Client: The target is a PIG-L family deacetylase from Candidatus Lokiarchaeota.

Target sequence: MTHKHYLMYEDNELPIVVPKRMMVLAGHPDDELISCGGTILKYQSLGSEILVVVATAGLGGYAKKEQKESIVDQRENELKRVSEVMNCEFIELGYSDMLINRKKISKLTNLIRDFKPHVILLPHHTDFHRVHRNLALISREAIYHCATGKAYGGHERSWIPLGVYYYESPSCKFQYIEGSVFIIVDIENFWEKKKEIFEHVYVSQKEVLERVIDWAEDTATLRGNEINSRYGESFMPETTYTPLKILLV

Starting minibinder: GGGNEAAIKLLKKALEELVKQLEDKKKKKTQAQLAVIIQLIETIERIIRQLARINDPKSSPAEKARNREWAARNEADLRMLLAAYRKLFGL

Computed backbone of the complex, before any changes:
Amino acid sequence: MTHKHYLMYEDNELPIVVPKRMMVLAGHPDDELISCGGTILKYQSLGSEILVVVATAGLGGYAKKEQKESIVDQRENELKRVSEVMNCEFIELGYSDMLINRKKISKLTNLIRDFKPHVILLPHHTDFHRVHRNLALISREAIYHCATGKAYGGHERSWIPLGVYYYESPSCKFQYIEGSVFIIVDIENFWEKKKEIFEHVYVSQKEVLERVIDWAEDTATLRGNEINSRYGESFMPETTYTPLKILLV
Amino acid sequence: GGGNEAAIKLLKKALEELVKQLEDKKKKKTQAQLAVIIQLIETIERIIRQLARINDPKSSPAEKARNREWAARNEADLRMLLAAYRKLFGL
């Protein structure tokens, strides 16, 4: 990291406490809501522009043979409703798998350069679910390449976020990661809206979502109690390649 | 009881002033000043919710006890944050 990298943020000429732009990387539709929904709503209320990037349609690992064309339409409608209710942008990458390759890394590198996020939220690199884990690995490499400006046709479009954070998920519970350091965002004021979005958007998979909603509430209650509040969402900073210059609140 | 209502009123007024200050784009603030304002807002909102739950006759005794513990811890944080605020704003 060089002084030029630090000075390339026009938005970083001023102290930043609330990120101007937040990017959320999701392996499947709903991952962003499950793990980050309260935080997304909170930062939107503080004025952050939110972009959610969804890597897979959720068809490949969970597909039934009858799902093909009608499920794709149903998923597209659900994401449109989430985008409208949350008032944030969604990009679907449409990958059928998350095998690590140069095209996926290149795509994410340039999405990061284009959006210029101050904060990136992503799955943990030890996540038990292969799609989450591989998205984390692809994203970490993309973040590394963003910093140079040369990789994947970057030419003077280098970008370094002010903070990169892993989010907690049903397949990656932070209390079981030895030596983990994570922060908790108070989402009590946003919990009811998050819950309403679950009920509005994911009606088509009600049985699966009931168990996920139960996990989300139990986990948010546990994390909230740790910060003397009703509900919280947890984030672990990624500091291997990106200095932490902004703390989530 | 009844004293909590007066405290809630004062805290709501302080919250409104802090939100107004946070949204005031005419005055440049340092990162530290913005951070302390946001932390004050977060802490005050917790205390307001917790005092309201303590006052609510529908709250169970266990719920009231939990919220008393939370409120006490957040009130300690508020005191420290107000000292930091005064220092950062030269008051």

Consultant: Every structure and every shift in binding here is a prediction, not a measurement.

Client: The first candidate carries L34F, R46V and Q50L. How does it fare?

Consultant: In the binder's second helix, Leu34 rests on target Val17, Arg46 forms a salt bridge with target Asp186, and Gln50 hydrogen-bonds to the backbone of target Asn228. The candidate is predicted to bind far worse than the start, with no reliable placement on the target. Losing two polar links is a plausible cause, though the bulkier Phe34 may contribute.

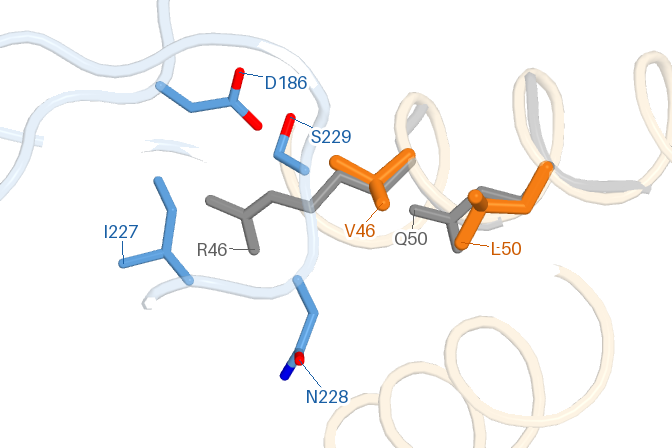
R46V and Q50L on the earlier pose near target Asp186 and Asn228, with old side chains gray, new ones orange and target residues blue. Only one of the repeated predictions is pictured each time, with dashes for its possible hydrogen bonds; the text follows the consensus of the predictions, so the two can differ.

Client: What about Q31Y alone?

Consultant: Gln31, in the second helix, touches target Pro15 and hydrogen-bonds to the backbone of target Ile16. The modelled interface improves, making this the best design so far. Tyr31 gives up that bond but lies against target Pro15 and Lys245, so its broad ring probably suits these loops better.

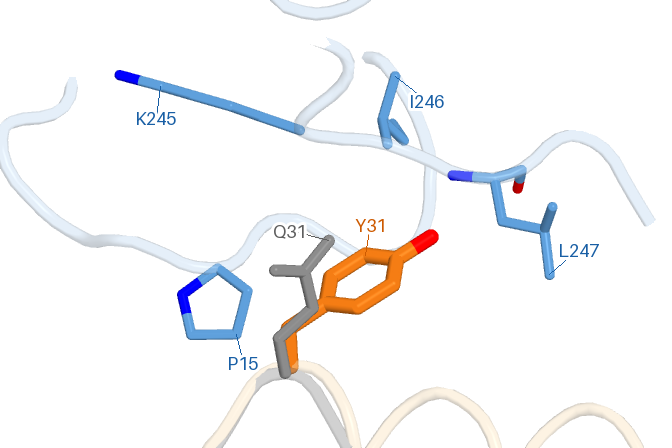
Q31Y beside target Pro15 and Lys245.

Client: And adding E42K, R46Q and R73Q to that?

Consultant: Binder Glu42 pairs with target Lys42 and touches Val249, though it sits near the like-charged Asp186. Arg46 bridges to that aspartate and touches target Ile227, while Arg73, in the third helix, leans on target Asn228. This candidate is far inferior by the score and has no dependable pose. A lysine facing the target's lysine probably turns attraction into repulsion, and Gln46 cannot keep the other salt bridge.

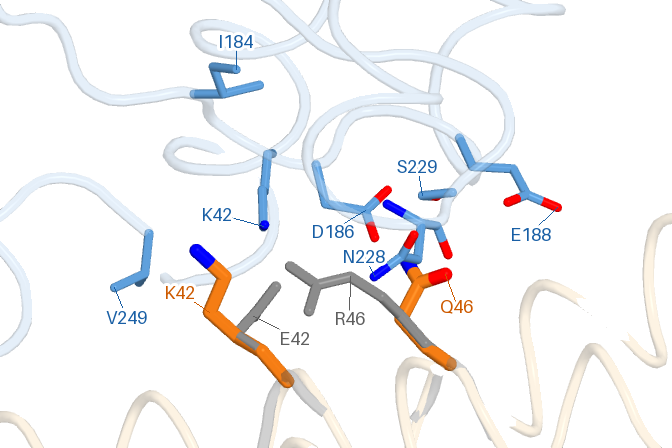
R46Q and E42K on the earlier pose, near target Lys42, Asp186 and Val249.

Client: How do L34V, E42P and R49Y do?

Consultant: Leu34 contacts target Pro15 and Val17, and Glu42 pairs with target Lys42. Arg49, on the same helix, bridges to target Asp186 and Glu188 and hydrogen-bonds to Ser229. The result is expected to be a much weaker binder, and its position is uncertain. Proline may distort the helix, and tyrosine lacks the charge to pair with the two acids.

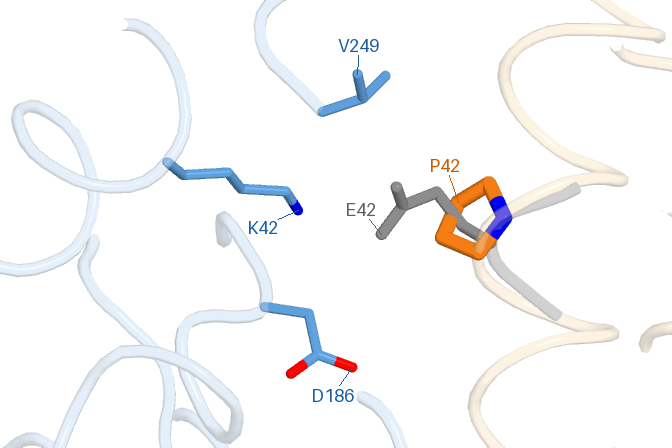
E42P on the earlier pose, near target Lys42, Asp186 and Val249.

Client: What happens with E42V, R66Y and R73H?

Consultant: Glu42 has its salt bridge to target Lys42. In the third helix, Arg66 sits near the like-charged target Arg230, and Arg73 touches target Asn228. The modelled interface deteriorates sharply, leaving no trustworthy pose. Losing the bridge may outweigh any relief of repulsion, but the three effects cannot be separated.

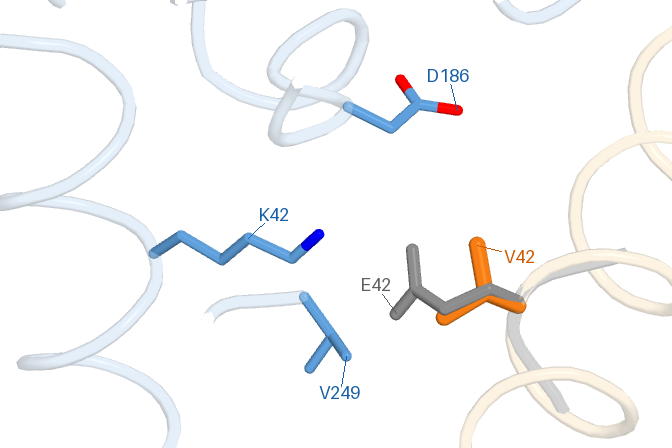
E42V overlaid on the earlier pose, with target Lys42, Asp186 and Val249.

Client: And Y31E, R46P and R73A?

Consultant: Tyr31 lies against target Pro15 and Lys245, Arg46 against target Asp186 and Ile227, and Arg73 against target Asn228. The combination is computed to be highly unfavorable, and no clear binding arrangement emerges. It removes a ring and a salt bridge while putting proline inside a helix, any of which could hurt. The best design so far still carries only Q31Y.

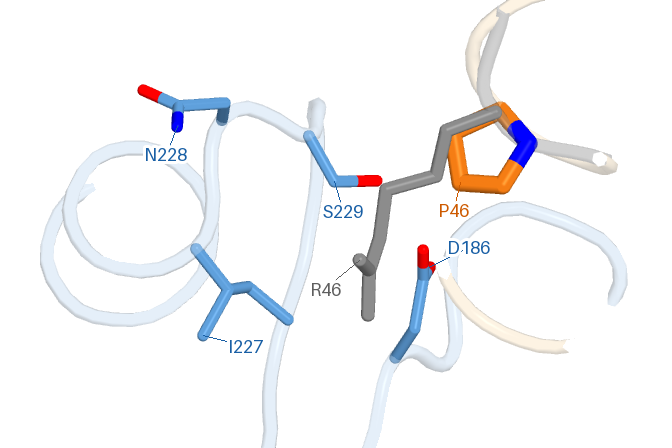
R46P on the earlier pose, near target Asp186 and Ile227.

Client: What do L34A, E69S and R73G give?

Consultant: Leu34 touches target Pro15 and Val17, Glu69 in the third helix has no steady partner, and Arg73 touches target Asn228. This candidate is predicted to bind better, and all three changes carry forward. Ala34 keeps the Pro15 contact, Ser69 and Gly73 only graze Asn228, and binder Lys25 gains a salt bridge to target Glu13. Smaller side chains may let the binder settle differently. No single change can take the credit, but Arg73 appears dispensable.

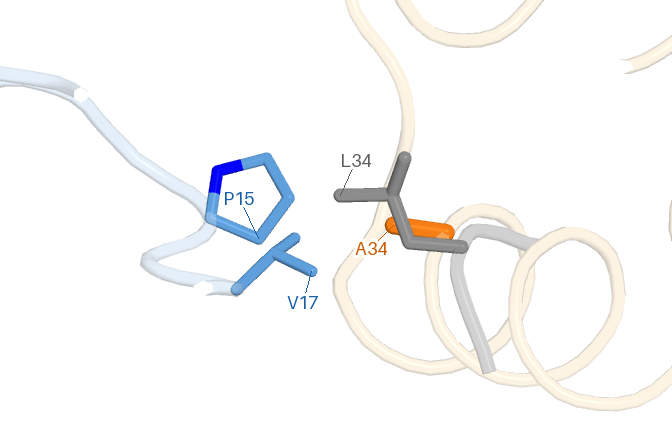
L34A beside target Pro15 and Val17.

Client: How about K29T, I38F and N74L?

Consultant: Lys29, in a binder loop, brushes target Pro15. Ile38, in the second helix, sits on target Val17 and Val249, and Asn74, in the third, hydrogen-bonds to the backbone of target Asn228. The candidate is inferior by the score and is dropped. Phe38 additionally reaches target Tyr6 and Val18, but Leu74 touches Asn228 without the bond. Binder Gln50 switches from that backbone to target Glu188, and binder Glu63 loses a salt bridge to target Arg230. The lost polar links may cost more than the added packing returns.

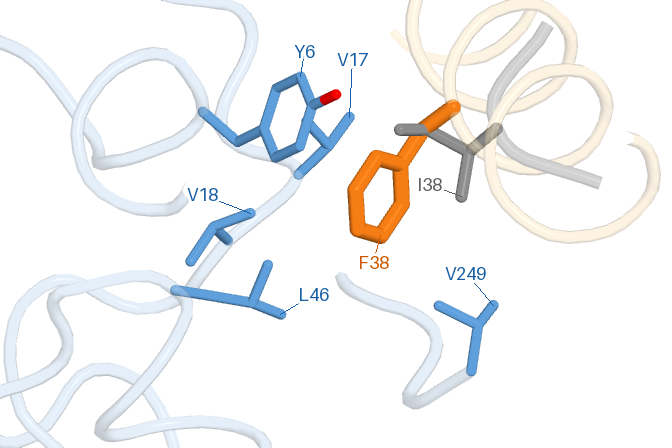
I38F among target Tyr6, Val17, Val18 and Val249.

Client: What does E45T do by itself?

Consultant: Glu45, in the second helix, has no lasting target contact. The candidate is predicted to bind worse, so glutamate stays. Thr45 has no lasting contact either. Elsewhere, target Arg230 loses both its salt bridge with binder Glu63 and its closeness to the like-charged binder Arg53. The effect may be indirect, since contacts at position 45 don't explain it.

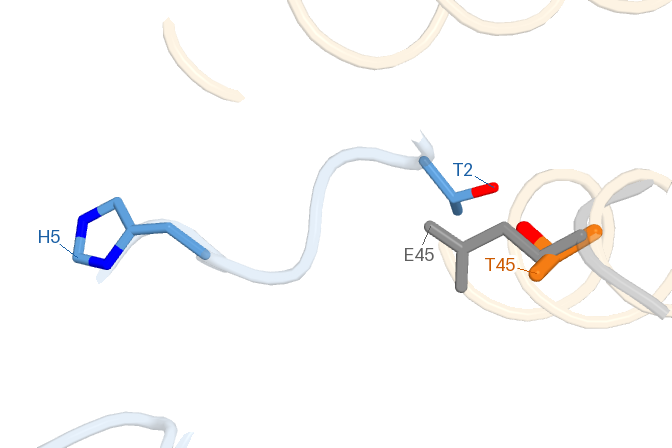
E45T with target Thr2 and His5.

Client: And K28P, A35L and I38V?

Consultant: Neither Lys28 in the loop nor Ala35 in the second helix steadily touches the target, while Ile38 rests on target Val17 and Val249. The modelled interface improves, and this becomes the best design so far. Val38 keeps both contacts, Leu35 lightly meets target Val17, Leu247 and Val249, and Pro28 has no steady partner. Binder Tyr31 trades target Lys245 for Ile16 and Val17, although binder Lys25 loses its salt bridge. Together the changes may fit the helix more snugly to this hydrophobic patch.

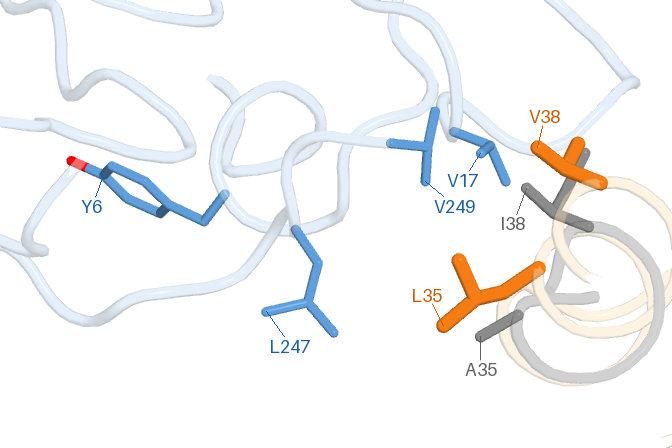
I38V and A35L near target Val17, Leu247 and Val249.

Client: What comes of L10A, Q50N and D77N?

Consultant: Leu10 in the first helix and Asp77 in the third lack steady contacts, while Gln50 bonds to the backbone of target Asn228. Predicted binding is about the same, so none is kept. Asn50 and Asn77 only skim Asn228. Binder Arg46 gains a hydrogen bond to the backbone of target Ile227, and binder Lys25 regains target Glu13, which may offset the lost bond.

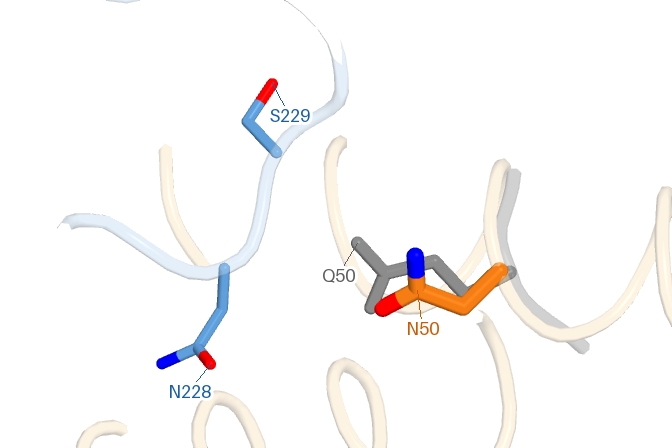
Q50N beside target Asn228 and Ser229.

Client: What about the charge reversal E17K?

Consultant: Binder Glu17, in the first helix, has no regular partner on the target. The candidate is about level by the score and is not adopted. Lys17 finds no partner either, probably being too distant for its charge to matter much.

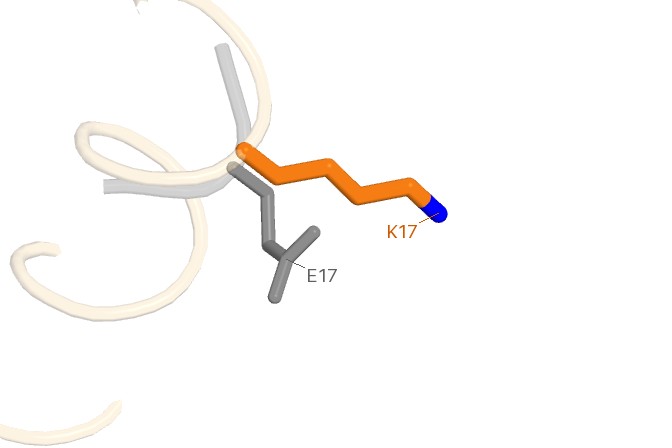
E17K, with no target residue close enough to draw.

Client: How do L35V, E45Y and W70S turn out?

Consultant: Leu35 grazes the hydrophobic patch, and Glu45 has no steady contact. Trp70, in the third helix, hydrogen-bonds to target Asn225 and lies across Asn228, Ser229 and Arg230. This is expected to be a far weaker binder, with no convincing pose. Serine cannot cover the same surface as tryptophan, which is the likeliest cause, although position 45 is also sensitive on its own.

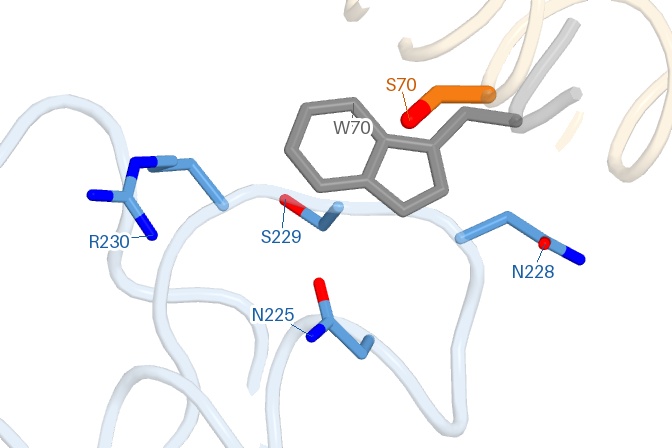
W70S near target Asn225, Asn228, Ser229 and Arg230.

Client: And T43V?

Consultant: Thr43 is in the second helix but makes no steady target contact. The change is computed to be roughly neutral and is left out. Val43 also stays clear of the target, which probably explains the tolerance, although binder Ala34 and Arg46 lose their packing against target Pro15 and Ser229, respectively.

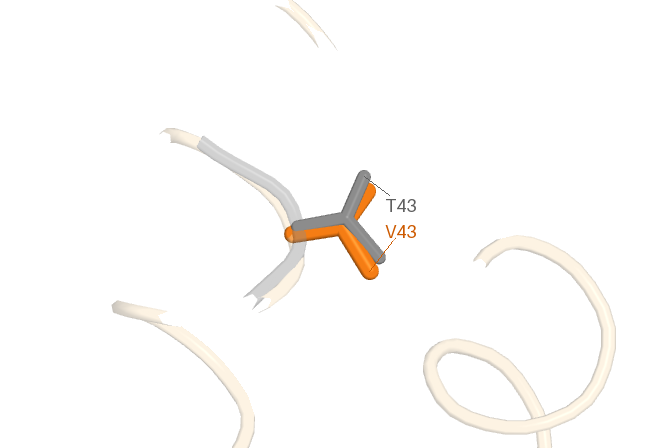
T43V, with no target residue near enough to show.

Client: What of K29M, V38F and Q39V?

Consultant: Lys29 brushes target Leu14 and Pro15, Val38 sits on target Val17 and Val249, and neighboring Gln39 has no steady partner. The modelled interface is about as good as before, so the best design so far stands. Phe38 adds target His5, Val18 and Leu46, while Met29 just reaches target Pro15 and Val39 just reaches target Val249. Again, a candidate with Phe38 touches more residues there without a predicted gain.

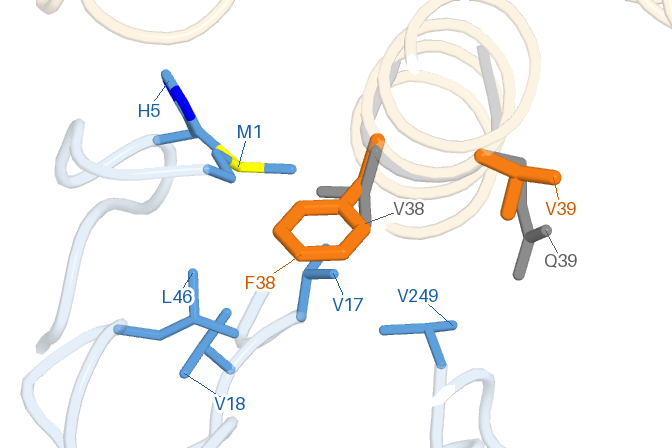
V38F and Q39V among target His5, Val17, Val18, Leu46 and Val249.

Client: How about Y31E, A34L and V38I?

Consultant: Tyr31 now lies against target Pro15, Ile16 and Val17 and hydrogen-bonds to the backbone of Leu247. Ala34 touches target Pro15, and Val38 touches target Val17 and Val249. The candidate is predicted to bind worse and is dropped. Leu34 and Ile38 recover their starting contacts, but Glu31 holds on to nothing. A charged side chain probably suits this nonpolar surface poorly, though the two reversions may share the blame.

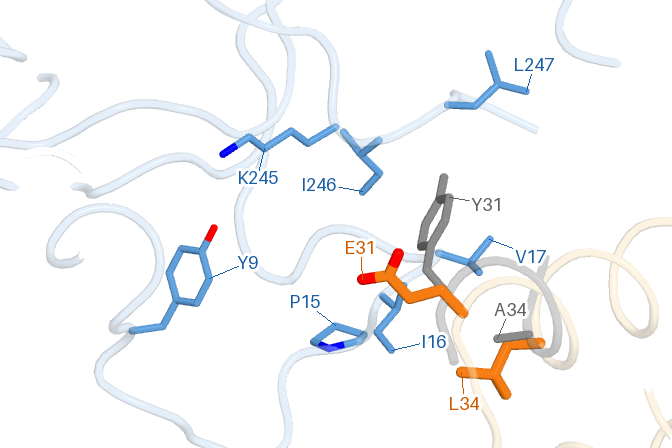
Y31E and A34L near target Pro15, Ile16, Val17 and Leu247.

Client: Which design is best overall?

Consultant: The one carrying K28P, Q31Y, L34A, A35L, I38V, E69S and R73G. It is predicted to bind far better than the start, with a confidently modelled interface.

Final sequence: GGGNEAAIKLLKKALEELVKQLEDKKKPKTYAQALVIVQLIETIERIIRQLARINDPKSSPAEKARNRSWAAGNEADLRMLLAAYRKLFGL

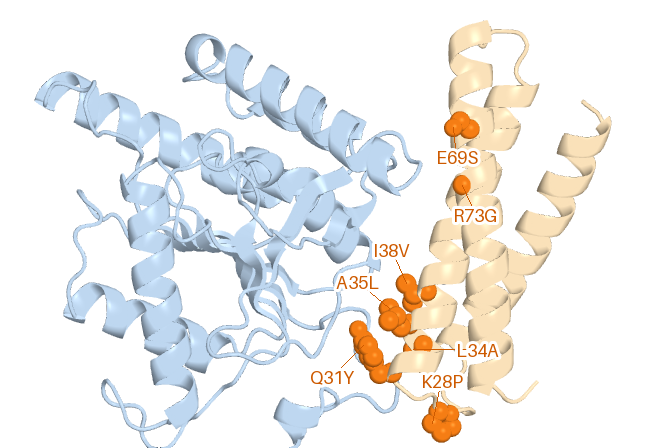
The final complex, with the target pale blue, the binder pale orange and side chains that differ from the start as orange spheres.

Client: So what does this target want from a binder?

Consultant: The predictions favor three features. One is nonpolar packing around target Pro15, Val17 and Val249. Tyrosine at binder position 31 is the only gain shown in isolation. Ala34, Leu35 and Val38 belong to favorable combinations, while extra bulk at 38 shows no benefit.

Another is complementary charge along the second helix: binder Glu42 facing target Lys42, and binder Arg46, Arg49 and Arg53 facing the acidic pair Asp186 and Glu188.

The third is a hold on the target loop around Asn228, with binder Trp70 supplying a large ring and the amides of Gln50 and Asn74 bonding to its backbone. The Gln50 bond appears replaceable.

The support for these last two features comes from contacts and grouped changes, so each residue's share is uncertain. The predictions argue against removing those salt bridges or aromatic rings, putting proline within the second helix, or assuming that a residue without direct contacts, such as binder Glu45, is free to change.